Target, ORF079: MPEDFKEFSVKVWRTNSNMTQQDVADKLGVTKQSVIRWEKDSTELKGLQLYALAKLFNTEVDYIKAKKI

Starting nanobody: DVQLVESGGGLVQPGGSLRLSCAASESISSINPMAWYRQGPGEQRELVAVIYKGGLTYYADSVKGRFTISRDNAKNMVYLLMSNLRPEDTAVYYCNRNRSAPWGQGTQVTVSS

Here is the predicted structure of the unmutated complex.
Amino acid sequence: MPEDFKEFSVKVWRTNSNMTQQDVADKLGVTKQSVIRWEKDSTELKGLQLYALAKLFNTEVDYIKAKKI
Amino acid sequence: DVQLVESGGGLVQPGGSLRLSCAASESISSINPMAWYRQGPGEQRELVAVIYKGGLTYYADSVKGRFTISRDNAKNMVYLLMSNLRPEDTAVYYCNRNRSAPWGQGTQVTVSS
């Protein structure tokens, strides 16, 4: 990846999409507390939830701050 | 191969505005991200602005607040609206999908009184 291209937090992507934390939670079928946790600690975000967020935000996993393998 | 053609450059006075265009030969709706770069005389090519598929944008500090990147997926176009231009913005401007070679010819922007 070029150094110029960045990962952005769930909070940045969510606010760019004009969604509340509850909106994201409802779309993914998770609790609001999960979304809050991902926004505070990106290492909590991994697996299928990461891919669901990429789809929700119309972006790619490479550009979301998360724990990636 | 996607072909990218830059246009819209020219000679403008300081404080002026230009809109650069980047025409793609095929759909850009799946391309992420799209970016504008510039290269001044004797300088390395530098990133100016990025637009991600989800609409998030990023700008170099030197242009933040003055330049706006946008995309029109229906027309397969990426734009760079440049306002309040300064002599130091003088450069050849390039669009690219991820610094992937090859680079296009670019479009010259010259800011001079």

The site spans the target's helical Val12, Trp13, Asn16 and Phe57, and loop residues including Pro2, Asp4, Phe5, Lys6, Phe8, Asn58, Thr59, Glu60 and Tyr63. Numbering is sequential, not an antibody scheme. All structures and binding effects here are computed and await experimental testing. Every replacement is in the binder, and each mutant is compared with its parent, the best design so far.

## Mutant 1

Q: Binder Leu56 (CDR2) rests on target Phe8, Val12, Trp13 and Asn16, and Asn98 (CDR3) on target Pro2 and Phe5. Is L56W/N98W a help, a hindrance or neither?

A: A predicted hindrance. No reliable pose emerges; tryptophan may be too bulky at either position.

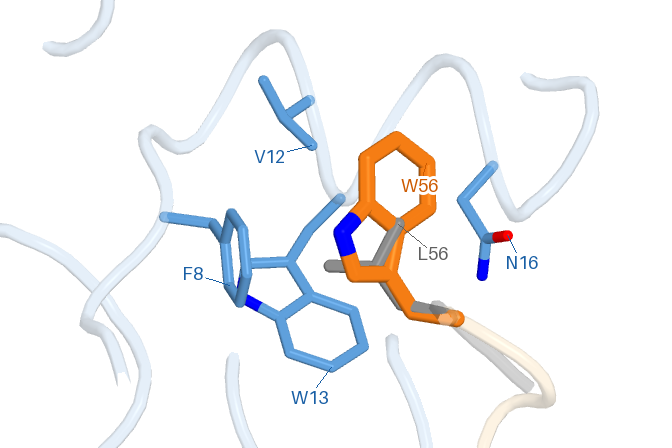
L56W overlaid on the parent's pose near target Phe8 and Trp13, with the old side chain gray, the new orange and target residues blue. These views use one predicted model apiece and draw its polar contacts as dashes; the discussion ignores those that don't recur across predictions.

## Mutant 2

Q: Beside Leu56, binder Gly55 grazes target Asn16. Does G55P/L56F lose affinity?

A: Yes, a loss is predicted, and the docking is uncertain. Proline may strain the loop, or phenylalanine may fit poorly.

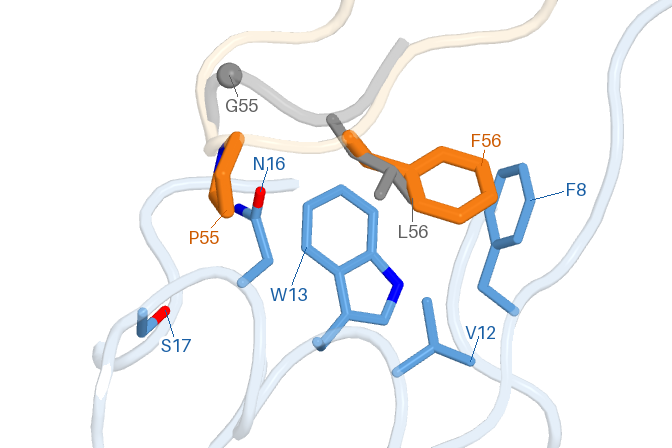
G55P/L56F overlaid on the parent's pose near target Trp13 and Asn16.

## Mutant 3

Q: Binder Asn32 (CDR1) contacts target Glu60 and Tyr63, bonding to the latter through its backbone. Lys53 (CDR2) meets target Asn58, and Gly55 grazes target Asn16. Is N32S/K53G/G55N worth synthesizing?

A: Yes, predicted binding improves greatly, making this the parent. The new residues touch only lightly, but binder Ile31 now lies against target Asn58, Thr59 and Glu60. Smaller neighbors may give it room.

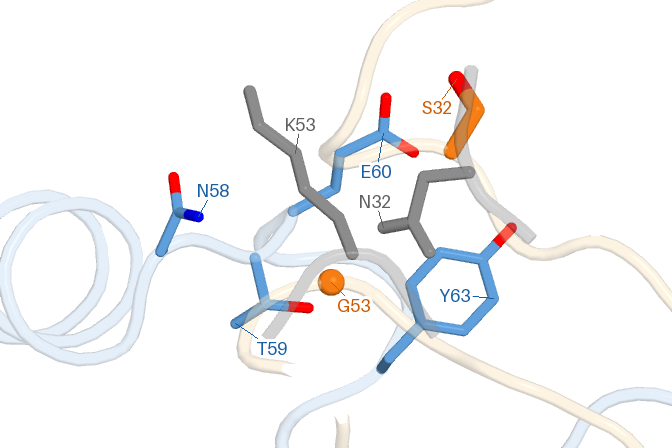
N32S/K53G near target Asn58, Thr59, Glu60 and Tyr63.

## Mutant 4

Q: Binder Ile31 covers target Asn58 to Glu60, Pro33 sits against target Phe5 and Tyr63, and Gly53 skims target Trp13, Phe57 and Asn58. Is I31N/P33Q/G53N worth pursuing?

A: No, it is expected to bind far worse, with no dependable pose. Glutamine may suit the aromatic pair less well than compact proline.

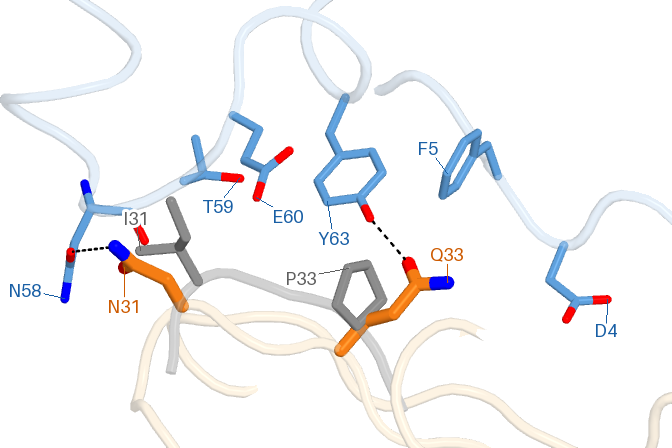
I31N/P33Q near target Phe5, Asn58 and Tyr63.

## Mutant 5

Q: Binder Pro33 meets that aromatic pair, Gly54's backbone hydrogen-bonds to target Asn16 and Asn58, and Arg97 brushes target Phe5. Would P33I/G54T/R97Y hurt the grip?

A: Yes, severely in the prediction, leaving the placement unresolved. Branched threonine may disfavor the backbone shape glycine allows.

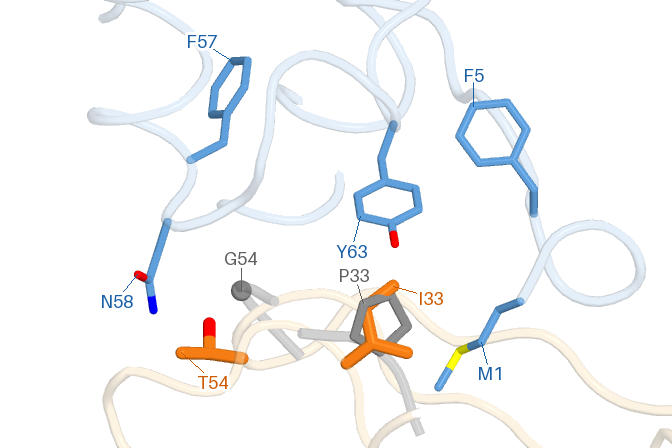
P33I/G54T near target Phe5, Asn58 and Tyr63.

## Mutant 6

Q: Binder Tyr58 leans on target Lys6, while Pro33 and Gly54 keep those contacts. Could P33I/G54D/Y58K weaken the interaction?

A: Yes, a large weakening is predicted. Ile33 loses target Phe5; Asp54 bonds to target Asn58 but not Asn16; Lys58 only grazes target Asp4. Binder Ser32 gains a bond to target Glu60, apparently too little to offset these losses and Ile31's disengagement.

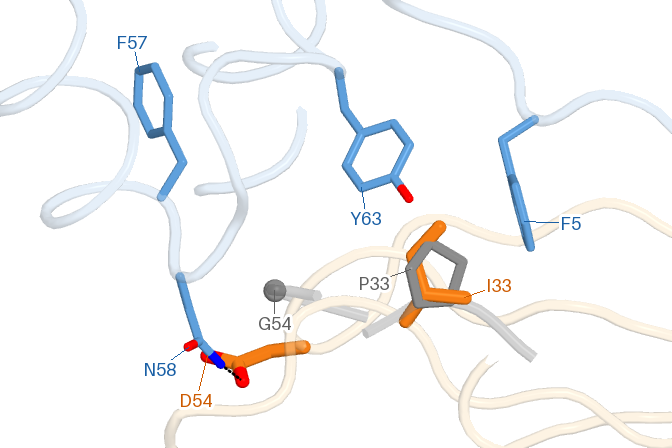
P33I/G54D near target Phe5, Asn58 and Tyr63.

## Mutant 7

Q: Binder Ala35 touches target Phe5, and Gly54 bonds to target Asn16 and Asn58. What is the verdict on A35V/G54D?

A: A major predicted hindrance, without a credible pose. Either larger side chain could crowd a close fit.

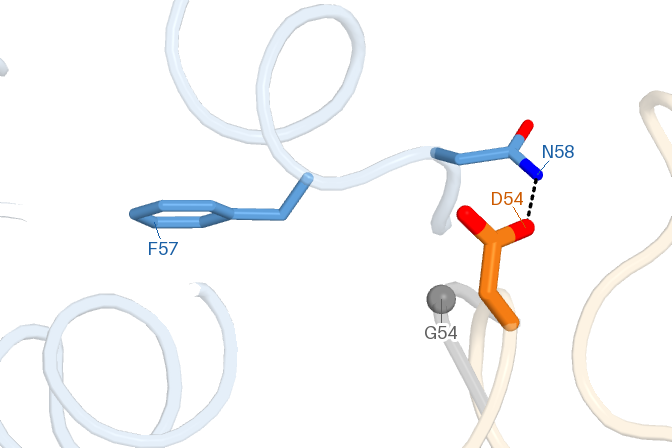
G54D near target Phe57 and Asn58.

## Mutant 8

Q: Binder Pro33 and Asn98 both contact target Phe5, while Gly53 skims target Asn58. Does P33Y/G53Q/N98W lose affinity?

A: Yes, predicted affinity drops sharply, and no trustworthy complex forms. Large rings may overfill the space around target Phe5.

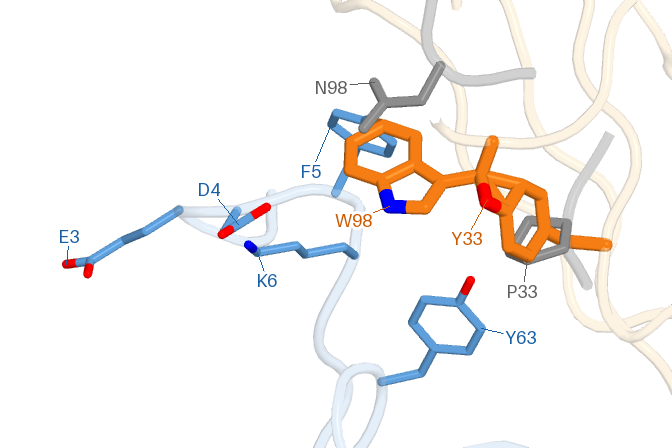
P33Y/N98W near target Phe5 and Tyr63.

## Mutant 9

Q: Binder Gly53 and Arg97 touch the target lightly, while Arg99 (CDR3) forms a salt bridge with target Asp4. Is G53A/R97H/R99K worth making?

A: No, it probably binds far worse. Ala53 keeps glycine's light contacts, His97 makes no lasting ones, and Lys99 merely brushes target Met1. The bridge disappears, as do binder Tyr37's bond to target Asp4 and Gly54's to target Asn58. Charge alone may not substitute for arginine's reach and geometry.

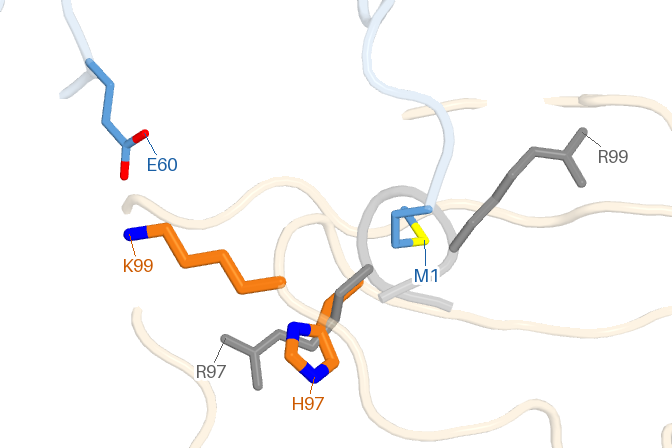
R97H/R99K near target Met1 and Glu60, with the parent overlaid on the new pose.

## Mutant 10

Q: Binder Gly53 skims target Asn58, Asn55 grazes target Asn16, and Tyr58 contacts target Lys6. Is G53K/N55R/Y58S worth pursuing?

A: No, modelled binding is worse. Arg55 and Ser58 make only slight contact. Lys53 reaches target Asn58 and Thr59 and forms a salt bridge with Glu60, but binder Ile31 loses that same patch, suggesting they compete for it.

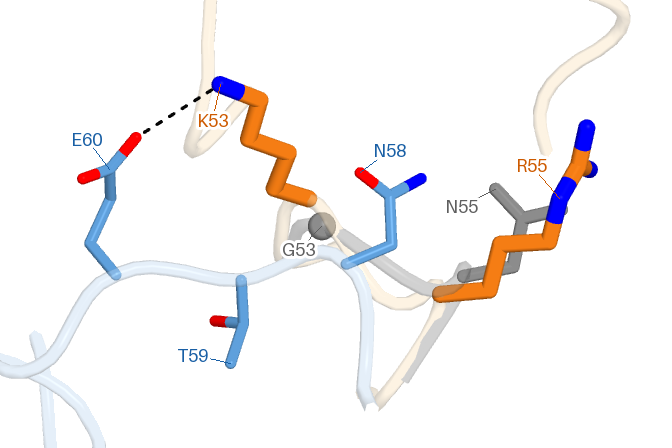
G53K/N55R near target Asn58, Thr59 and Glu60.

## Mutant 11

Q: Binder Ser30 and Gly53 brush target Asn58, and Asn98 rests on target Phe5. Would S30R/G53T/N98E hurt the grip?

A: Yes, it is predicted to loosen greatly. Arg30 and Glu98 find no stable partner. Thr53 bonds to target Asn58's backbone while binder Gly54 loses its own bond there, so the new bond may simply displace the old.

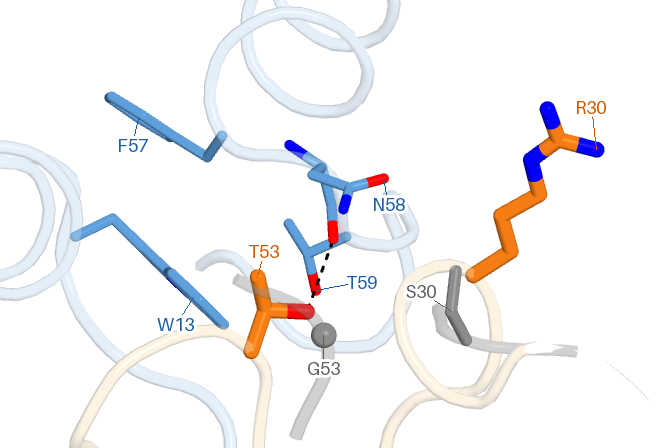
S30R/G53T near target Phe57 and Asn58.

## Mutant 12

Q: Binder Tyr52 nestles among target Phe5, Phe8 and Tyr63 and bonds to target Lys6's backbone. Arg99 pairs with target Asp4. Could Y52Q/R99Y weaken the interaction?

A: Yes, by a wide predicted margin, with no convincing pose. Removing both a central ring and a charge pair plausibly costs too much.

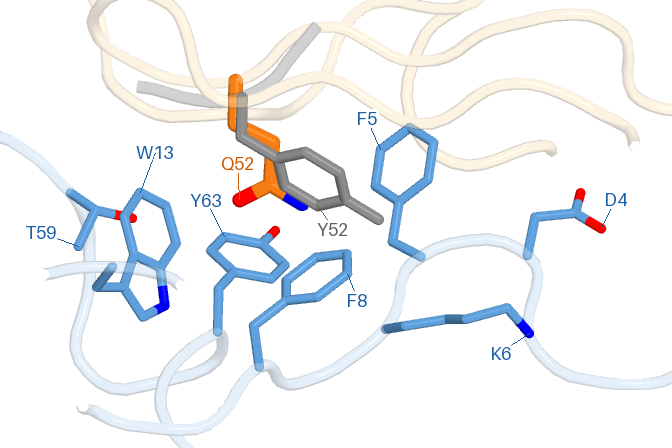
Y52Q overlaid on the parent's pose near target Phe5, Lys6, Phe8 and Tyr63.

## Mutant 13

Q: Binder Ala35 meets target Phe5, Leu56 covers target Phe8, Trp13 and Asn16, and Arg99 pairs with target Asp4. Does A35V/L56G/R99K help, hinder or neither?

A: It hinders heavily in the model, and the docking is unclear. Glycine would leave leucine's largely hydrophobic patch bare, though the other replacements may contribute.

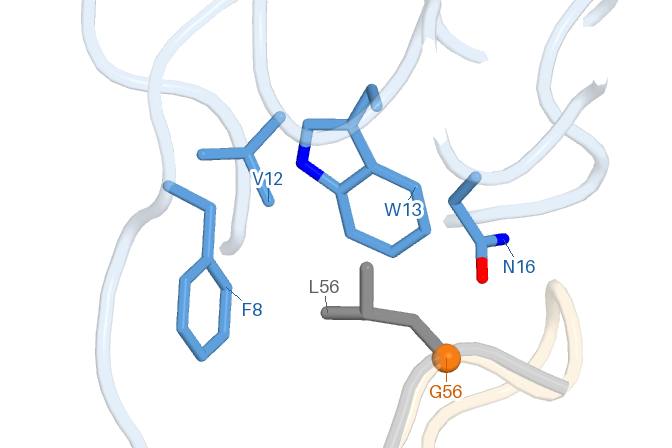
L56G overlaid on the parent's pose near target Phe8 and Trp13.

## Mutant 14

Q: Binder Asn98 contacts target Phe5, while Ser100 has no regular partner. Does N98G/S100N lose affinity?

A: No, it gains predicted affinity and becomes the parent. Gly98 only brushes target Pro2 and Phe5, and Asn100 stays unengaged, so the contacts do not explain the gain.

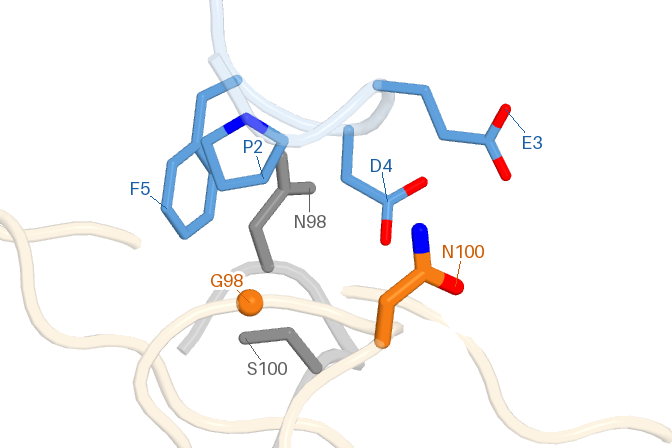
N98G/S100N near target Pro2 and Phe5.

## Mutant 15

Q: Binder Ile31 covers target Asn58 to Glu60, Leu56 lies on target Phe8, Trp13 and Asn16, and Tyr58 meets target Lys6. Is I31M/L56V/Y58F worth synthesizing?

A: No, it probably binds far worse. Val56 and Phe58 keep their partners, while Met31 loses target Glu60. Binder Ser30 and Ser32 gain hydrogen bonds, but Arg99 switches from target Asp4 to Asp62. That switch or valine's shorter reach may matter.

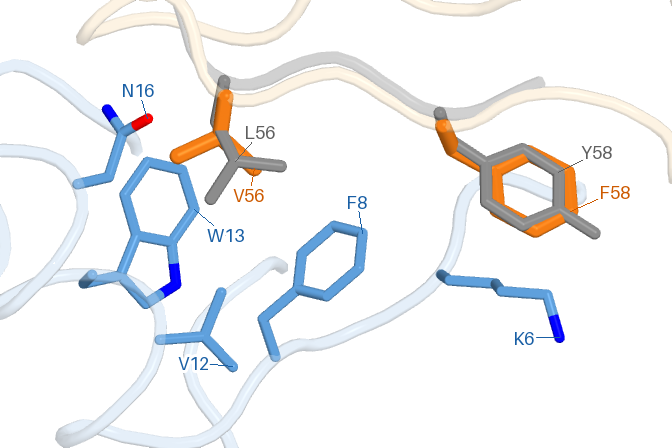
L56V/Y58F near target Lys6, Phe8 and Trp13.

## Mutant 16

Q: Binder Ile31 and Tyr58 have those same partners, and Gly98 brushes target Pro2 and Phe5. Is I31K/Y58V/G98D worth pursuing?

A: Yes, it is predicted to bind better and becomes the parent. Lys31 holds target Asn58 and Thr59, Val58 meets target Phe8, and Asp98 meets target Pro2. Binder Ser30 and Ser32 bond to target Asn58 and Glu60 respectively. Those bonds also arise in mutant 15, so the new packing, with the Asp4 bridge intact, may be the difference.

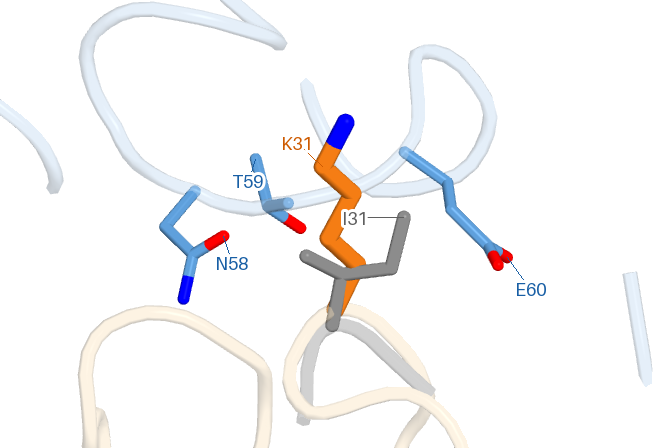
I31K near target Asn58, Thr59 and Glu60.

## Mutant 17

Q: Binder Tyr52 sits among the target's aromatics and bonds to its Lys6 backbone, while Gly54 bonds to target Asn16 and Asn58. Would Y52F/G54D hurt the grip?

A: Yes, greatly, by prediction. Phe52 still meets aromatics but lacks the bonding hydroxyl, and Asp54 disengages. The pose shifts: binder Tyr37 and Leu47 move onto target Phe5, while Ser30 and Lys31 let go. The lost bonds may have fixed the orientation.

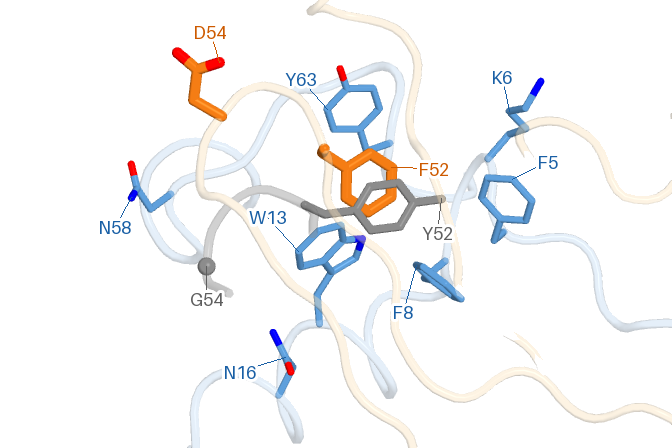
Y52F/G54D near target Lys6, Phe8, Asn16 and Asn58.

## Mutant 18

Q: Binder Ser30 bonds to target Asn58, and Arg99 pairs with target Asp4. Could S30H/R99Y weaken the interaction?

A: Yes, weaker binding is expected. His30 preserves the bond, but neutral Tyr99 only grazes target Asp4, making the lost salt bridge the likelier cause.

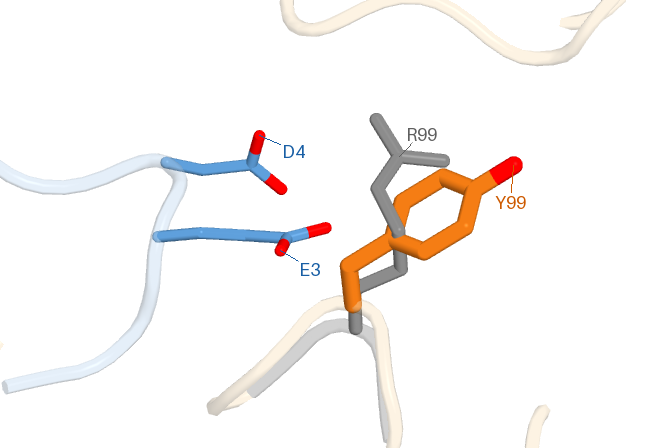
R99Y near target Glu3 and Asp4.

## What the predictions favor

Mutant 16 is the overall best, with a confidently modelled interface and far better predicted binding than the start. It carries I31K/N32S/K53G/G55N/Y58V/N98D/S100N.

Final sequence: DVQLVESGGGLVQPGGSLRLSCAASESISSKSPMAWYRQGPGEQRELVAVIYGGNLTVYADSVKGRFTISRDNAKNMVYLLMSNLRPEDTAVYYCNRDRNAPWGQGTQVTVSS

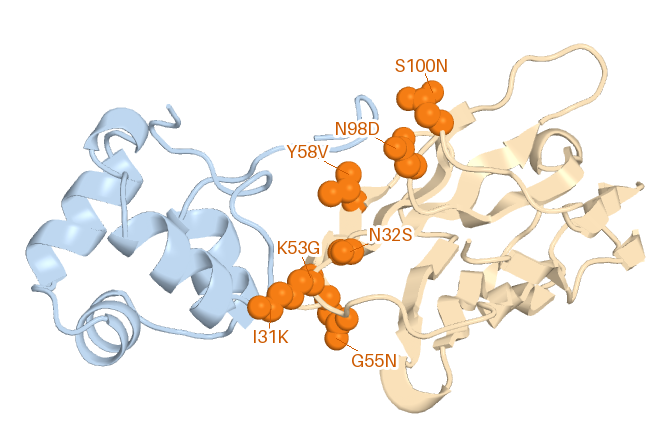
The final complex, with the target pale blue, the binder pale orange and changed side chains as orange spheres.

Because replacements always come in groups, individual preferences are inferences. The predictions favor compact nonpolar binder residues, Pro33, Ala35 and Val50, around target Phe5. Binder Tyr52 supplies a ring for the target's aromatics and a hydroxyl for its Lys6 backbone, while the aliphatic Leu56 and Val58 cover target Phe8.

Around this core, they favor binder Arg99 and framework Tyr37 at target Asp4, and glycines at binder positions 53 and 54, with Gly54's backbone bonding to target Asn16 and Asn58. Binder Ser30, Lys31 and Ser32 provide hydrogen bonds and packing along target Asn58 to Glu60.

They disfavor large rings at binder positions 33, 56 and 98, shrinking Leu56, adding side chains at 53 or 54, and replacing Tyr52 or Arg99. A new hydrogen bond or salt bridge offers little predicted benefit when existing contacts are lost with it.